Q: What is the target?

A: A histidine kinase from Pseudomonadaceae, possibly just one domain of it. The site combines a helical surface with neighbouring loops and carries both hydrophobic and acidic side chains.

Q: The target sequence is: MASALRLNTLLNRQFQPDDRLLDTLRNELKLLDGLCRTLGVSELSSFVDTTALELQAAVAMLDDEAKKAVPEPDPQTGQIWGIEDVSWQPVAAGMSTLEALQHHLRKSPHSGLNSNKVRDLLEELDYCISTLAPLETEGAQFHLAVDESGQR

The starting design, a 76-residue minibinder, is: NERFEALERRFEEATDDPDPDPDEIAELIEEAKDEIKELAKSAGGFDPREYRKLIREVLRFIVRMAEFIAEQEEAR

Backbone model:
């Protein structure tokens, strides 16, 4: 397993990370984007943010002297990036895509997915929807961050 | 930041070539790493948030250049 997605939310400038690793959504992202196009909703990948992964890779390329130049974590995020450095999308837009995918996968088999994959996808979609739904009316924003920390 | 902007311009020019030289881009990566060190030497002259922003911009640039080289080798 190479990587996963993680759900990050922003409400009233307060960043909230999440510990749930969404590995099946990550692994099937291309297929899910194709379903999004068929269903007429925004592609799931349009909500994905790669900034943290990119910065982590860049720091790994630095020698020890240059690594000392890397700043202390941003107080708002606890990371070397701030809330202004990453993409944020309205929860309402994400809910449209997530609910369309959930509804479709519950009703229709897909030739690229066995029943175990469908179950795992539905569990991860339900997690995202349950986490985001209370925030939708509050004007919160979110993204799906790429996380490779589980790959060692 | 004139030095960083010059590096960006040089990368743009190097990649406009239909046959880009990966050694030239590797040199730009090393110069960008040197820019990280130069920013650290003048860190006391920056507001901490401004310093974080500048370091992040140079780091993103390094990754973009490294990805370009990797894509070129994959296309061979």
């Amino acid at each position: 397993m190479a990587s996963a997605l993680r759900l990050n939310t922003l409400l009233n400038r307060q960043f909230q990370p999440d510990d749930r690793l969404l590995d099946t959504l990550r692994n099937e992202l291309k297929l899910l984007d194709g379903l999004c196009r068929t269903l007429g909703v925004s592609e799931l990948s349009s909500f994905v943010d790669t900034t943290a992964l990119e910065l982590q890779a860049a720091v790994a390329m630095l020698d020890d002297e240059a690594k000392k130049a890397v700043p202390e974590p941003d107080p708002q995020t606890g990371q070397i990036w701030g809330i202004e450095d990453v993409s944020w999308q309205p929860v309402a837009a994400g809910m449209s895509t997530l609910e369309a995918l959930q509804h479709h996968l519950r009703k229709s088999p897909h030739s690229g997915l066995n029943s175990n994959k469908v179950r795992d996808l539905l569990e991860e979609l339900d997690y995202c929807i349950s986490t985001l739904a209370p925030l939708e009316t509050e004007g919160a924003q979110f993204h799906l961050a790429v996380d490779e920390s589980g790959q060692r | 930041n004139e030095r960083f902007e010059a590096l960006e311009r040089r990368f743009e020019e190097a990649t406009d070539d239909p046959d880009p030289d990966p050694d030239e881009i590797a040199e730009l990566i090393e110069e960008a790493k040197d820019e990280i060190k130069e920013l650290a030497k003048s860190a006391g002259g920056f507001d901490p948030r401004e310093y974080r922003k500048l370091i992040r911009e140079v780091l993103r640039f390094i990754v973009r250049m490294a990805e370009f080289i990797a894509e070129q080798e994959e296309a061979r």

What kind of evidence is there?

A: All structures and effects on binding here come from computational prediction, not from laboratory measurement. Each candidate edits the binder and is compared with the baseline, the best design so far.

Q: Tyr51, in the binder's third helix, hydrogen-bonds to the target's Ala69 backbone and rests on Pro71. Suppose aspartate took its place. Would this make a poorer binder?

A: Yes, a poorer one is predicted. Asp51 has no lasting target contact, probably because it is too short and polar to replace the ring.

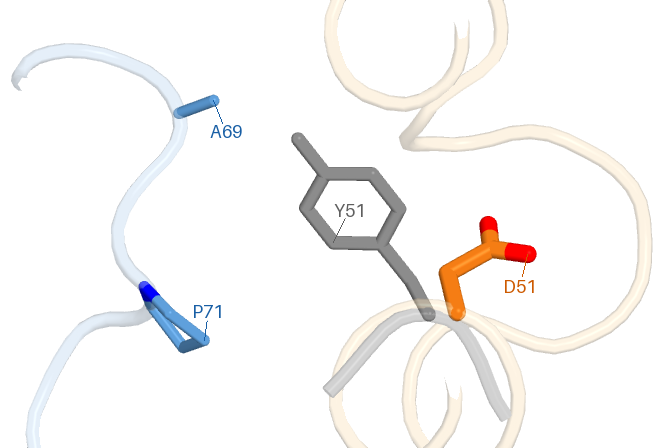
Aspartate in place of Tyr51 near the target's Ala69 and Pro71, with the old side chain gray, the new one orange and target residues blue. Only one of the repeated predictions is pictured each time, with dashes for its possible hydrogen bonds; the text counts only contacts that most of the models share.

Q: Val63, further along that helix, touches the target's Glu54 and Ala58. Could arginine in its place cost some grip?

A: No, the modelled grip stays about as before. Arg63 lies against Glu54 without forming a salt bridge, and leaves Ala58. The baseline stands.

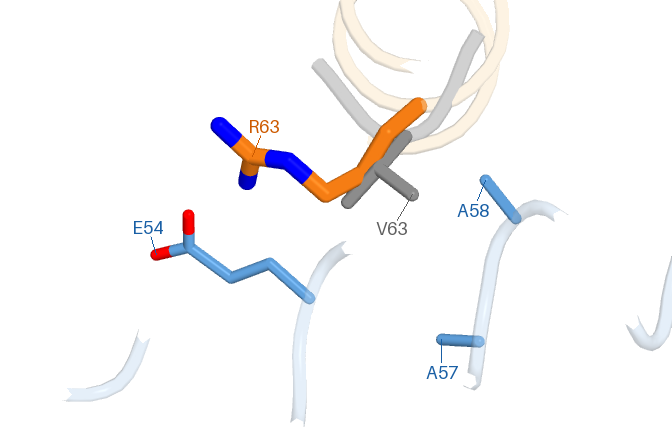
Arginine in place of Val63, with the target's Glu54, Ala57 and Ala58.

Q: Neighbouring Ile62 sits against the target's Met61. Is tryptophan in its place worth it?

A: Probably not; binding is predicted to fall sharply. No reliable bound arrangement emerges, which suggests the large indole does not fit.

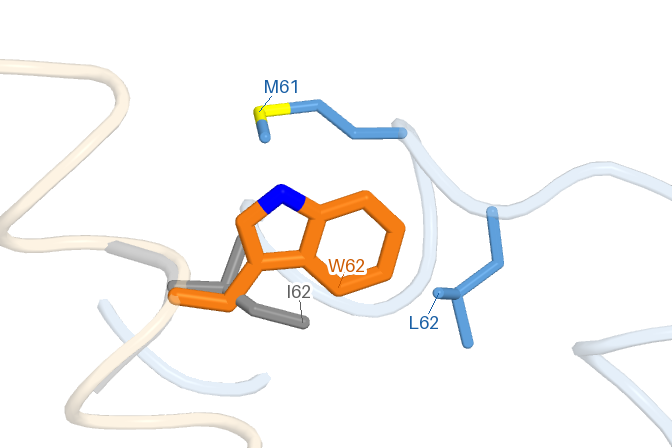
Tryptophan in place of Ile62, with the target's Met61 and Leu62.

Q: Leu59, also in the third helix, nestles among the target's Leu55, Ala58, Val59 and Leu62. Is proline there likely to be harmful?

A: Yes, likely very harmful, and the complex cannot be modelled with confidence. Proline lacks the backbone hydrogen a helix needs, so it may distort the helix as well as vacate this hydrophobic patch.

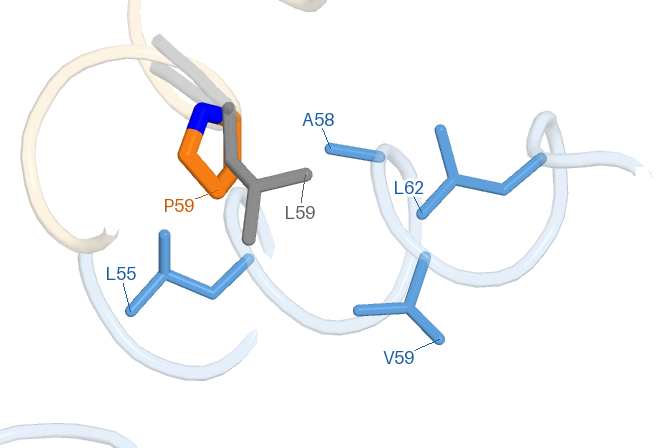
Proline in place of Leu59, overlaid beside the target's Leu55, Ala58, Val59 and Leu62.

Q: Ala40, in the second helix, touches the target's Ala69. Is binding worse or better with glycine in its place?

A: Better, by prediction, and this becomes the baseline. Gly40 only grazes Ala69. Removing the methyl might ease a tight approach, but the contacts do not explain the gain.

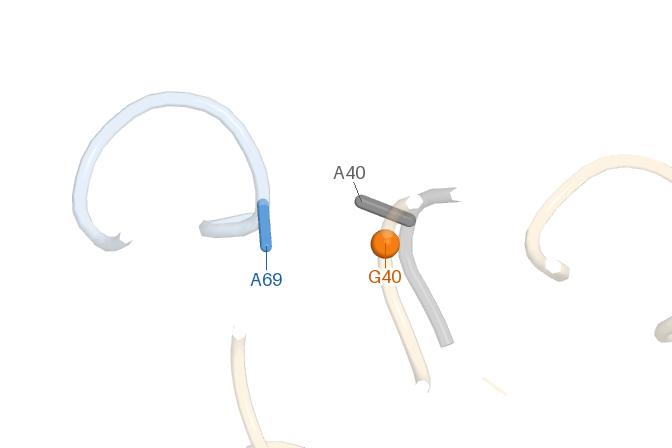
Glycine in place of Ala40, with the target's Ala69.

Q: Consider arginine in place of Lys41, lysine in place of Arg60 and serine in place of Val63. Lys41 brushes the target's Glu65, Arg60 now pairs with Glu54, and Val63 touches Glu54 and Ala58. Is this a gain-of-affinity combination?

A: Yes, predicted affinity improves, and all three carry forward. Arg41 forms a salt bridge with Glu65, Lys60 trades its bridge for contact with the target's Leu55, and Ser63 hydrogen-bonds to the Glu54 backbone. The new polar links may help, but no edit can be credited alone.

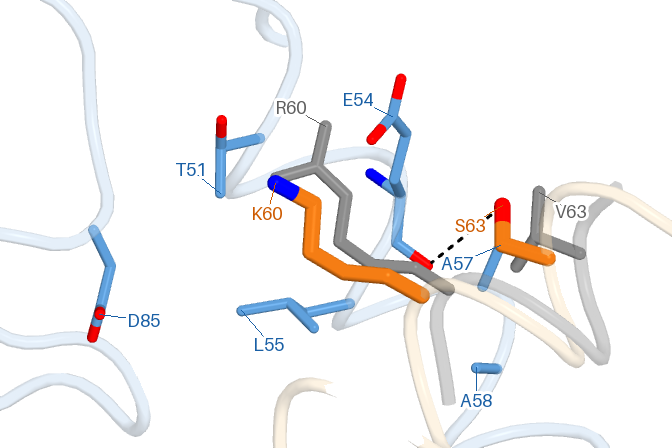
Lysine in place of Arg60 and serine in place of Val63, with the target's Thr51, Glu54, Leu55, Ala57, Ala58 and Asp85.

Q: Asp19, in a binder loop, has no lasting target contact. Suppose glutamate replaced it. Would the binder be poorer?

A: No, it is predicted to be about as good. Glu19 keeps the charge and likewise stays off the interface. The baseline remains.

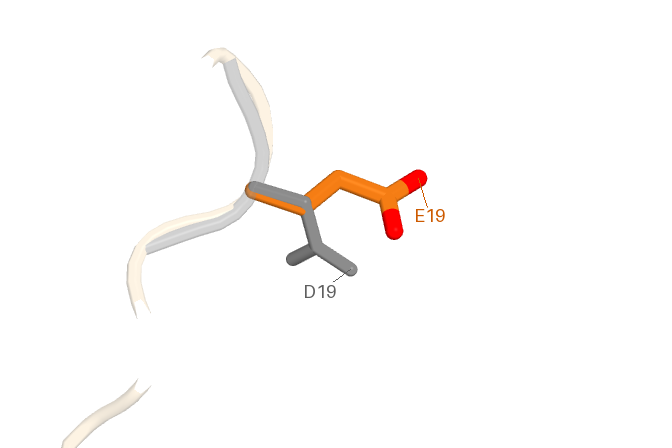
Glutamate in place of Asp19 in an overlay, with no target residue close enough to draw.

Q: Tyr51 still holds the target's Ala69 backbone and Pro71. Could phenylalanine in its place loosen the grip?

A: No, the computed grip is much the same, so tyrosine stays. Phe51 loses the hydrogen bond and the Pro71 contact, merely skimming Ala69. Given the aspartate result, a bulky, uncharged ring may matter more than the hydroxyl.

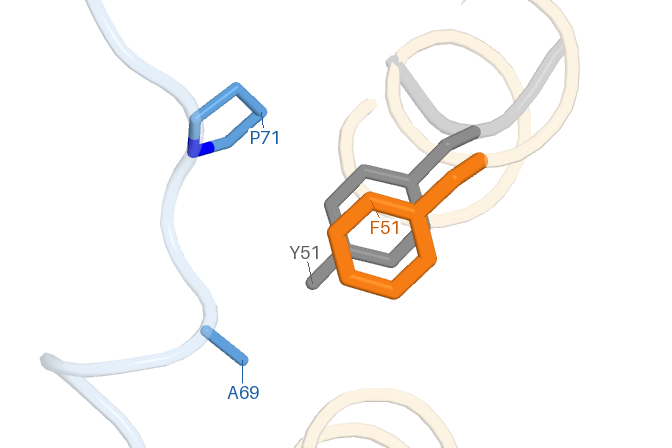
Phenylalanine in place of Tyr51, with the target's Ala69 and Pro71.

Q: What about glutamine in place of Arg41, serine in place of Arg56 and leucine in place of Ile62? Arg41 pairs with the target's Glu65. Arg56, in the third helix, touches Leu55 and Trp81, bonds to the Ile80 backbone and pairs with Asp85. Ile62 touches Ala58 and Met61. Worth it?

A: Not for binding; little change is expected, and none is kept. Gln41 and Ser56 hardly reach the target, while Leu62 preserves both contacts. Those salt bridges seem dispensable, although new contacts, such as binder Arg52 against the target's Trp81, may compensate.

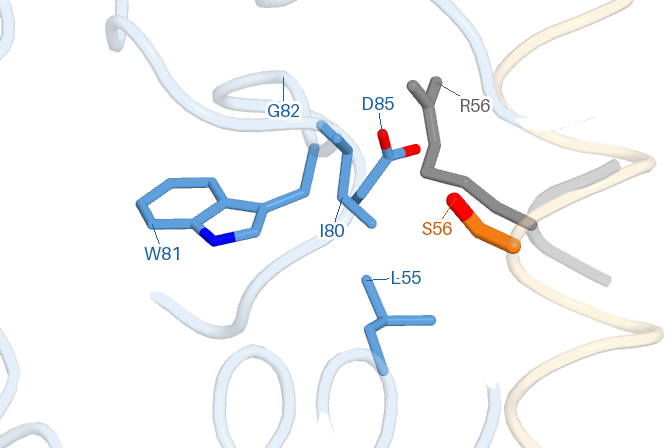
Serine in place of Arg56, with the target's Leu55, Ile80, Trp81, Gly82 and Asp85.

Q: Take tryptophan in place of Tyr51, glutamate in place of Arg56 and arginine in place of Lys60. Tyr51 meets the target's Ala69 and Pro71, Arg56 spans Leu55, Ile80, Trp81 and Asp85, and Lys60 touches Leu55. Likely harmful?

A: Yes, likely severely so, with no trustworthy complex predicted. Glu56 could repel Asp85, or Trp51 could be too bulky; their effects cannot be separated.

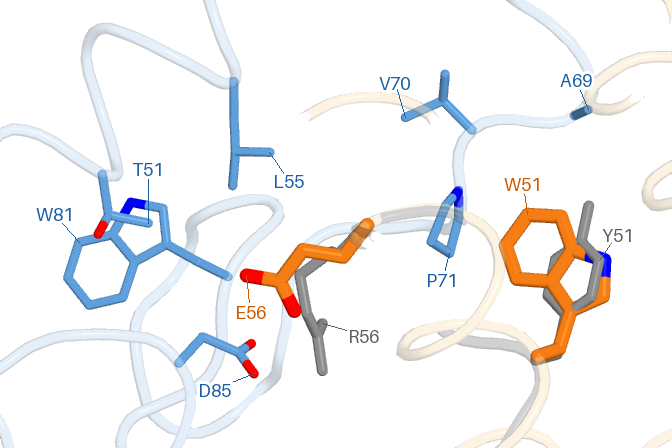
Glutamate in place of Arg56 and tryptophan in place of Tyr51, overlaid beside target residues including Leu55, Pro71 and Asp85.

Q: Arg52, in the third helix, rests on the target's Pro71 and forms a salt bridge with Asp74. Is binding worse or better with leucine in its place?

A: Far worse in the prediction. Leu52 touches Pro71 and Ile80, but the bridge goes, as does binder Arg56's packing against the target's Asp85. A purely hydrophobic side chain may suit this partly polar loop poorly.

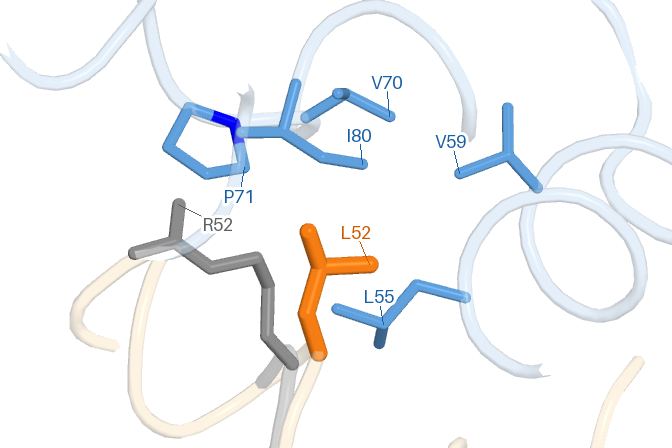
Leucine in place of Arg52 in an overlay, with the target's Leu55, Val59, Val70, Pro71 and Ile80.

Q: Leu59 currently contacts the target's Leu55, Ala58 and Val59. Is phenylalanine in its place a gain-of-affinity edit?

A: No, it greatly reduces predicted affinity. Phe59 keeps those neighbours and adds Leu62, Val70 and Ile80. More contact need not mean a better fit: the rigid ring probably crowds the patch.

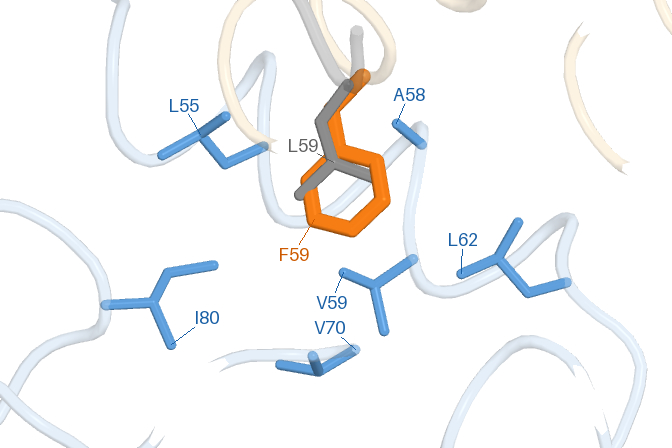
Phenylalanine in place of Leu59, with the target's Leu55, Ala58, Val59, Leu62, Val70 and Ile80.

Q: Arg56 touches the target's Leu55 and Trp81, bonds to the Ile80 backbone and pairs with Asp85. Suppose asparagine stood there. Would the binder be poorer?

A: No, a far better one is predicted, and it becomes the baseline. Asn56 keeps Leu55 and the Ile80 hydrogen bond, while binder Arg52 gains the target's Ile80, Trp81 and a salt bridge with Glu84. The compact amide plausibly frees room while preserving a bond that serine did not make.

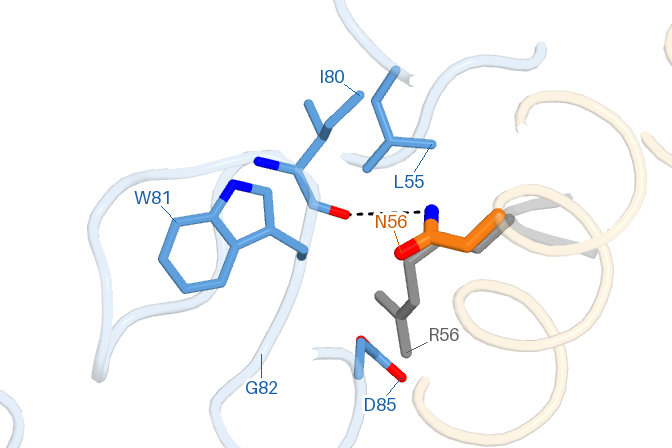
Asparagine in place of Arg56, with the target's Leu55, Ile80, Trp81, Gly82 and Asp85.

Q: Arg41 pairs with the target's Glu65, Arg49 pairs with Glu84, and Leu59 fills the hydrophobic patch. Could tyrosine in place of Arg41, alanine in place of Arg49 and glutamate in place of Leu59 cost some grip?

A: Yes, the predicted grip loosens drastically, leaving no dependable placement. Burying a charge at 59 is a likely cause, but the lost arginines may contribute.

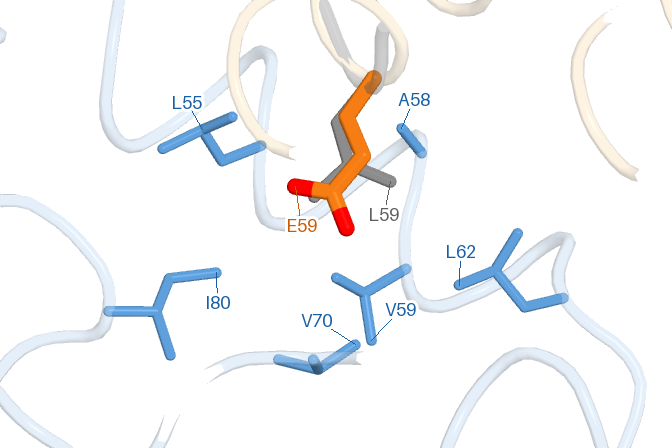
Glutamate in place of Leu59, overlaid beside target residues including Leu55, Ala58, Val59 and Leu62.

Q: How about leucine in place of Phe11, glutamate in place of Gly45 and histidine in place of Lys53? Phe11 and Gly45, in the first and second helices, lack steady target contacts; Lys53 grazes the target's Glu84 and Asp85. Worth it?

A: Not for binding; no real change is expected, and the baseline holds. Leu11 and Glu45 remain uninvolved, and His53 hydrogen-bonds to Asp85. Binder Arg52 swaps its bridges to Glu84 and Asp85 for bonds to the target backbone, perhaps an even trade.

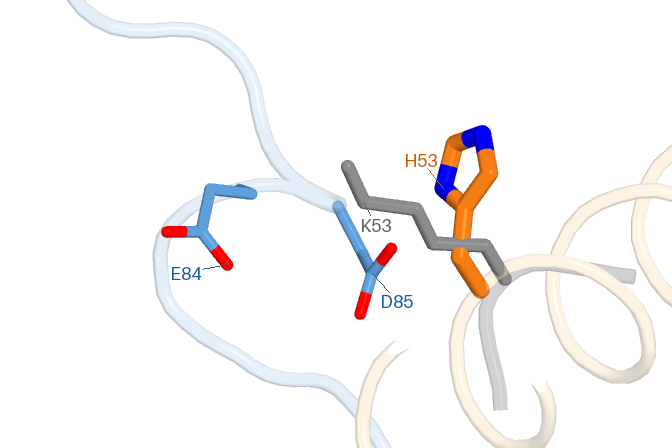
Histidine in place of Lys53, with the target's Glu84 and Asp85.

Q: Leu59 sits among the target's Leu55, Ala58, Val59 and Leu62. Is methionine in its place likely to be harmful?

A: No, likely neutral, so leucine stays. Met59 retains only Leu55 and Ala58, but a flexible hydrophobic chain can presumably adapt where phenylalanine cannot.

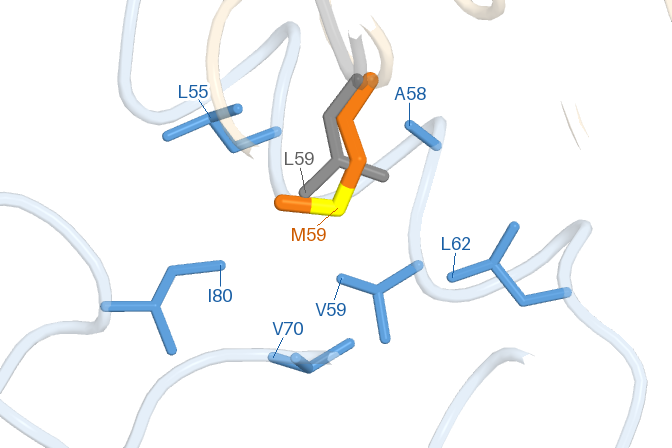
Methionine in place of Leu59, with target residues including Leu55, Ala58, Val59 and Leu62.

Q: Arg52 now touches the target's Pro71, Ile80 and Trp81 and pairs with Asp74, Glu84 and Asp85. Is binding worse or better with glutamate in its place?

A: Neither; it is predicted to be about unchanged, and arginine stays. Glu52 keeps that packing and hydrogen-bonds to the target's Gly82 backbone, despite like charges nearby at Asp74 and Asp85. Polarity may matter more than positive charge, although leucine was judged on an earlier baseline.

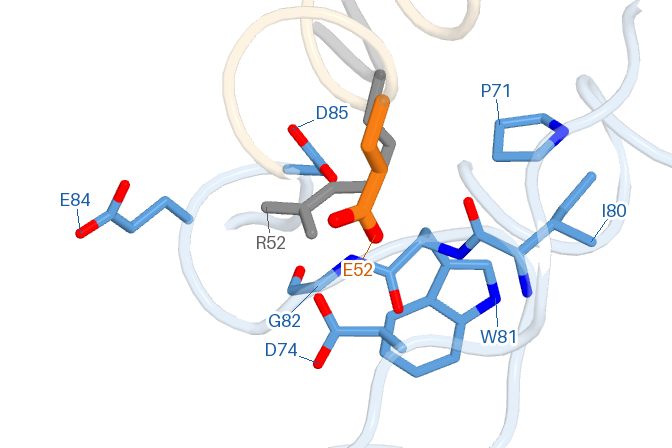
Glutamate in place of Arg52, with target residues including Pro71, Asp74, Gly82 and Asp85.

Q: Consider tyrosine in place of Arg49, arginine in place of Leu59 and leucine in place of Ile62. Arg49 pairs with the target's Glu84, Leu59 occupies the hydrophobic patch, and Ile62 touches Ala58 and Met61. Is this a gain in affinity?

A: No, predicted affinity drops steeply, and the binder shifts position. Tyr49 just brushes the target's Glu72, Arg59 reaches toward Glu54 and Asp85, and Leu62 keeps its contacts. Losing the hydrophobic anchor probably matters, though that edit is not isolated.

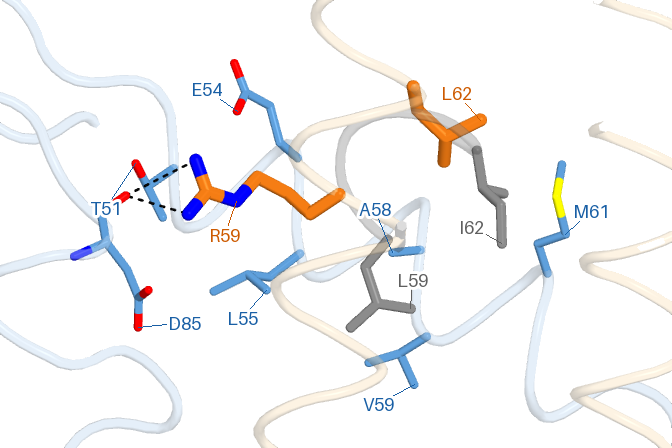
Arginine in place of Leu59 and leucine in place of Ile62, with target residues including Glu54, Ala58, Met61 and Asp85.

Q: Which design is best overall?

A: The one carrying Gly40, Arg41, Asn56, Lys60 and Ser63. It is predicted to bind far better than the start, with a confidently modelled interface.

Its sequence is: NERFEALERRFEEATDDPDPDPDEIAELIEEAKDEIKELGRSAGGFDPREYRKLINEVLKFISRMAEFIAEQEEAR

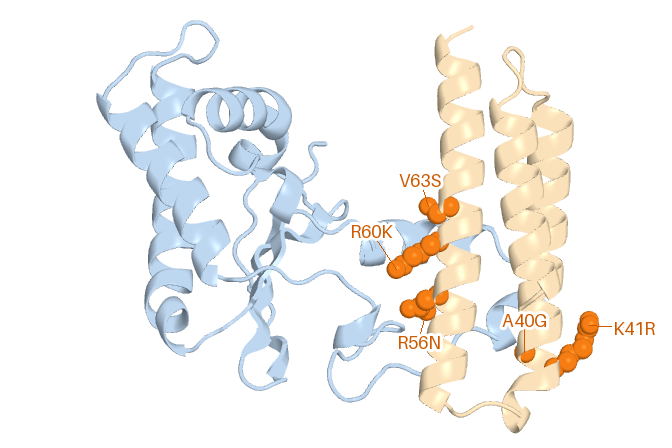
The whole final complex, with the target pale blue, the binder pale orange and side chains that differ from the start as orange spheres.

Q: What does this target want from a binder?

A: The predictions favor leucine or methionine at binder position 59, against the target's hydrophobic helical patch, and a moderate aliphatic residue at 62, against Met61. Facing the target's loops, they favor tyrosine or phenylalanine at 51, a long polar side chain at 52, and asparagine at 56 to bond with the Ile80 backbone. Glycine is preferred to alanine at 40.

Around this core, binder Lys37, Arg41 and Arg49 pair with the target's Asp63, Glu65 and Glu84, though their individual worth is unestablished. Arg41, Lys60 and Ser63 are supported only as a group.

The predictions disfavor proline, phenylalanine and probably charges at 59, tryptophan at 62, aspartate at 51 and leucine at 52. Overall, they favor side chains that fit over those that simply add contacts or salt bridges.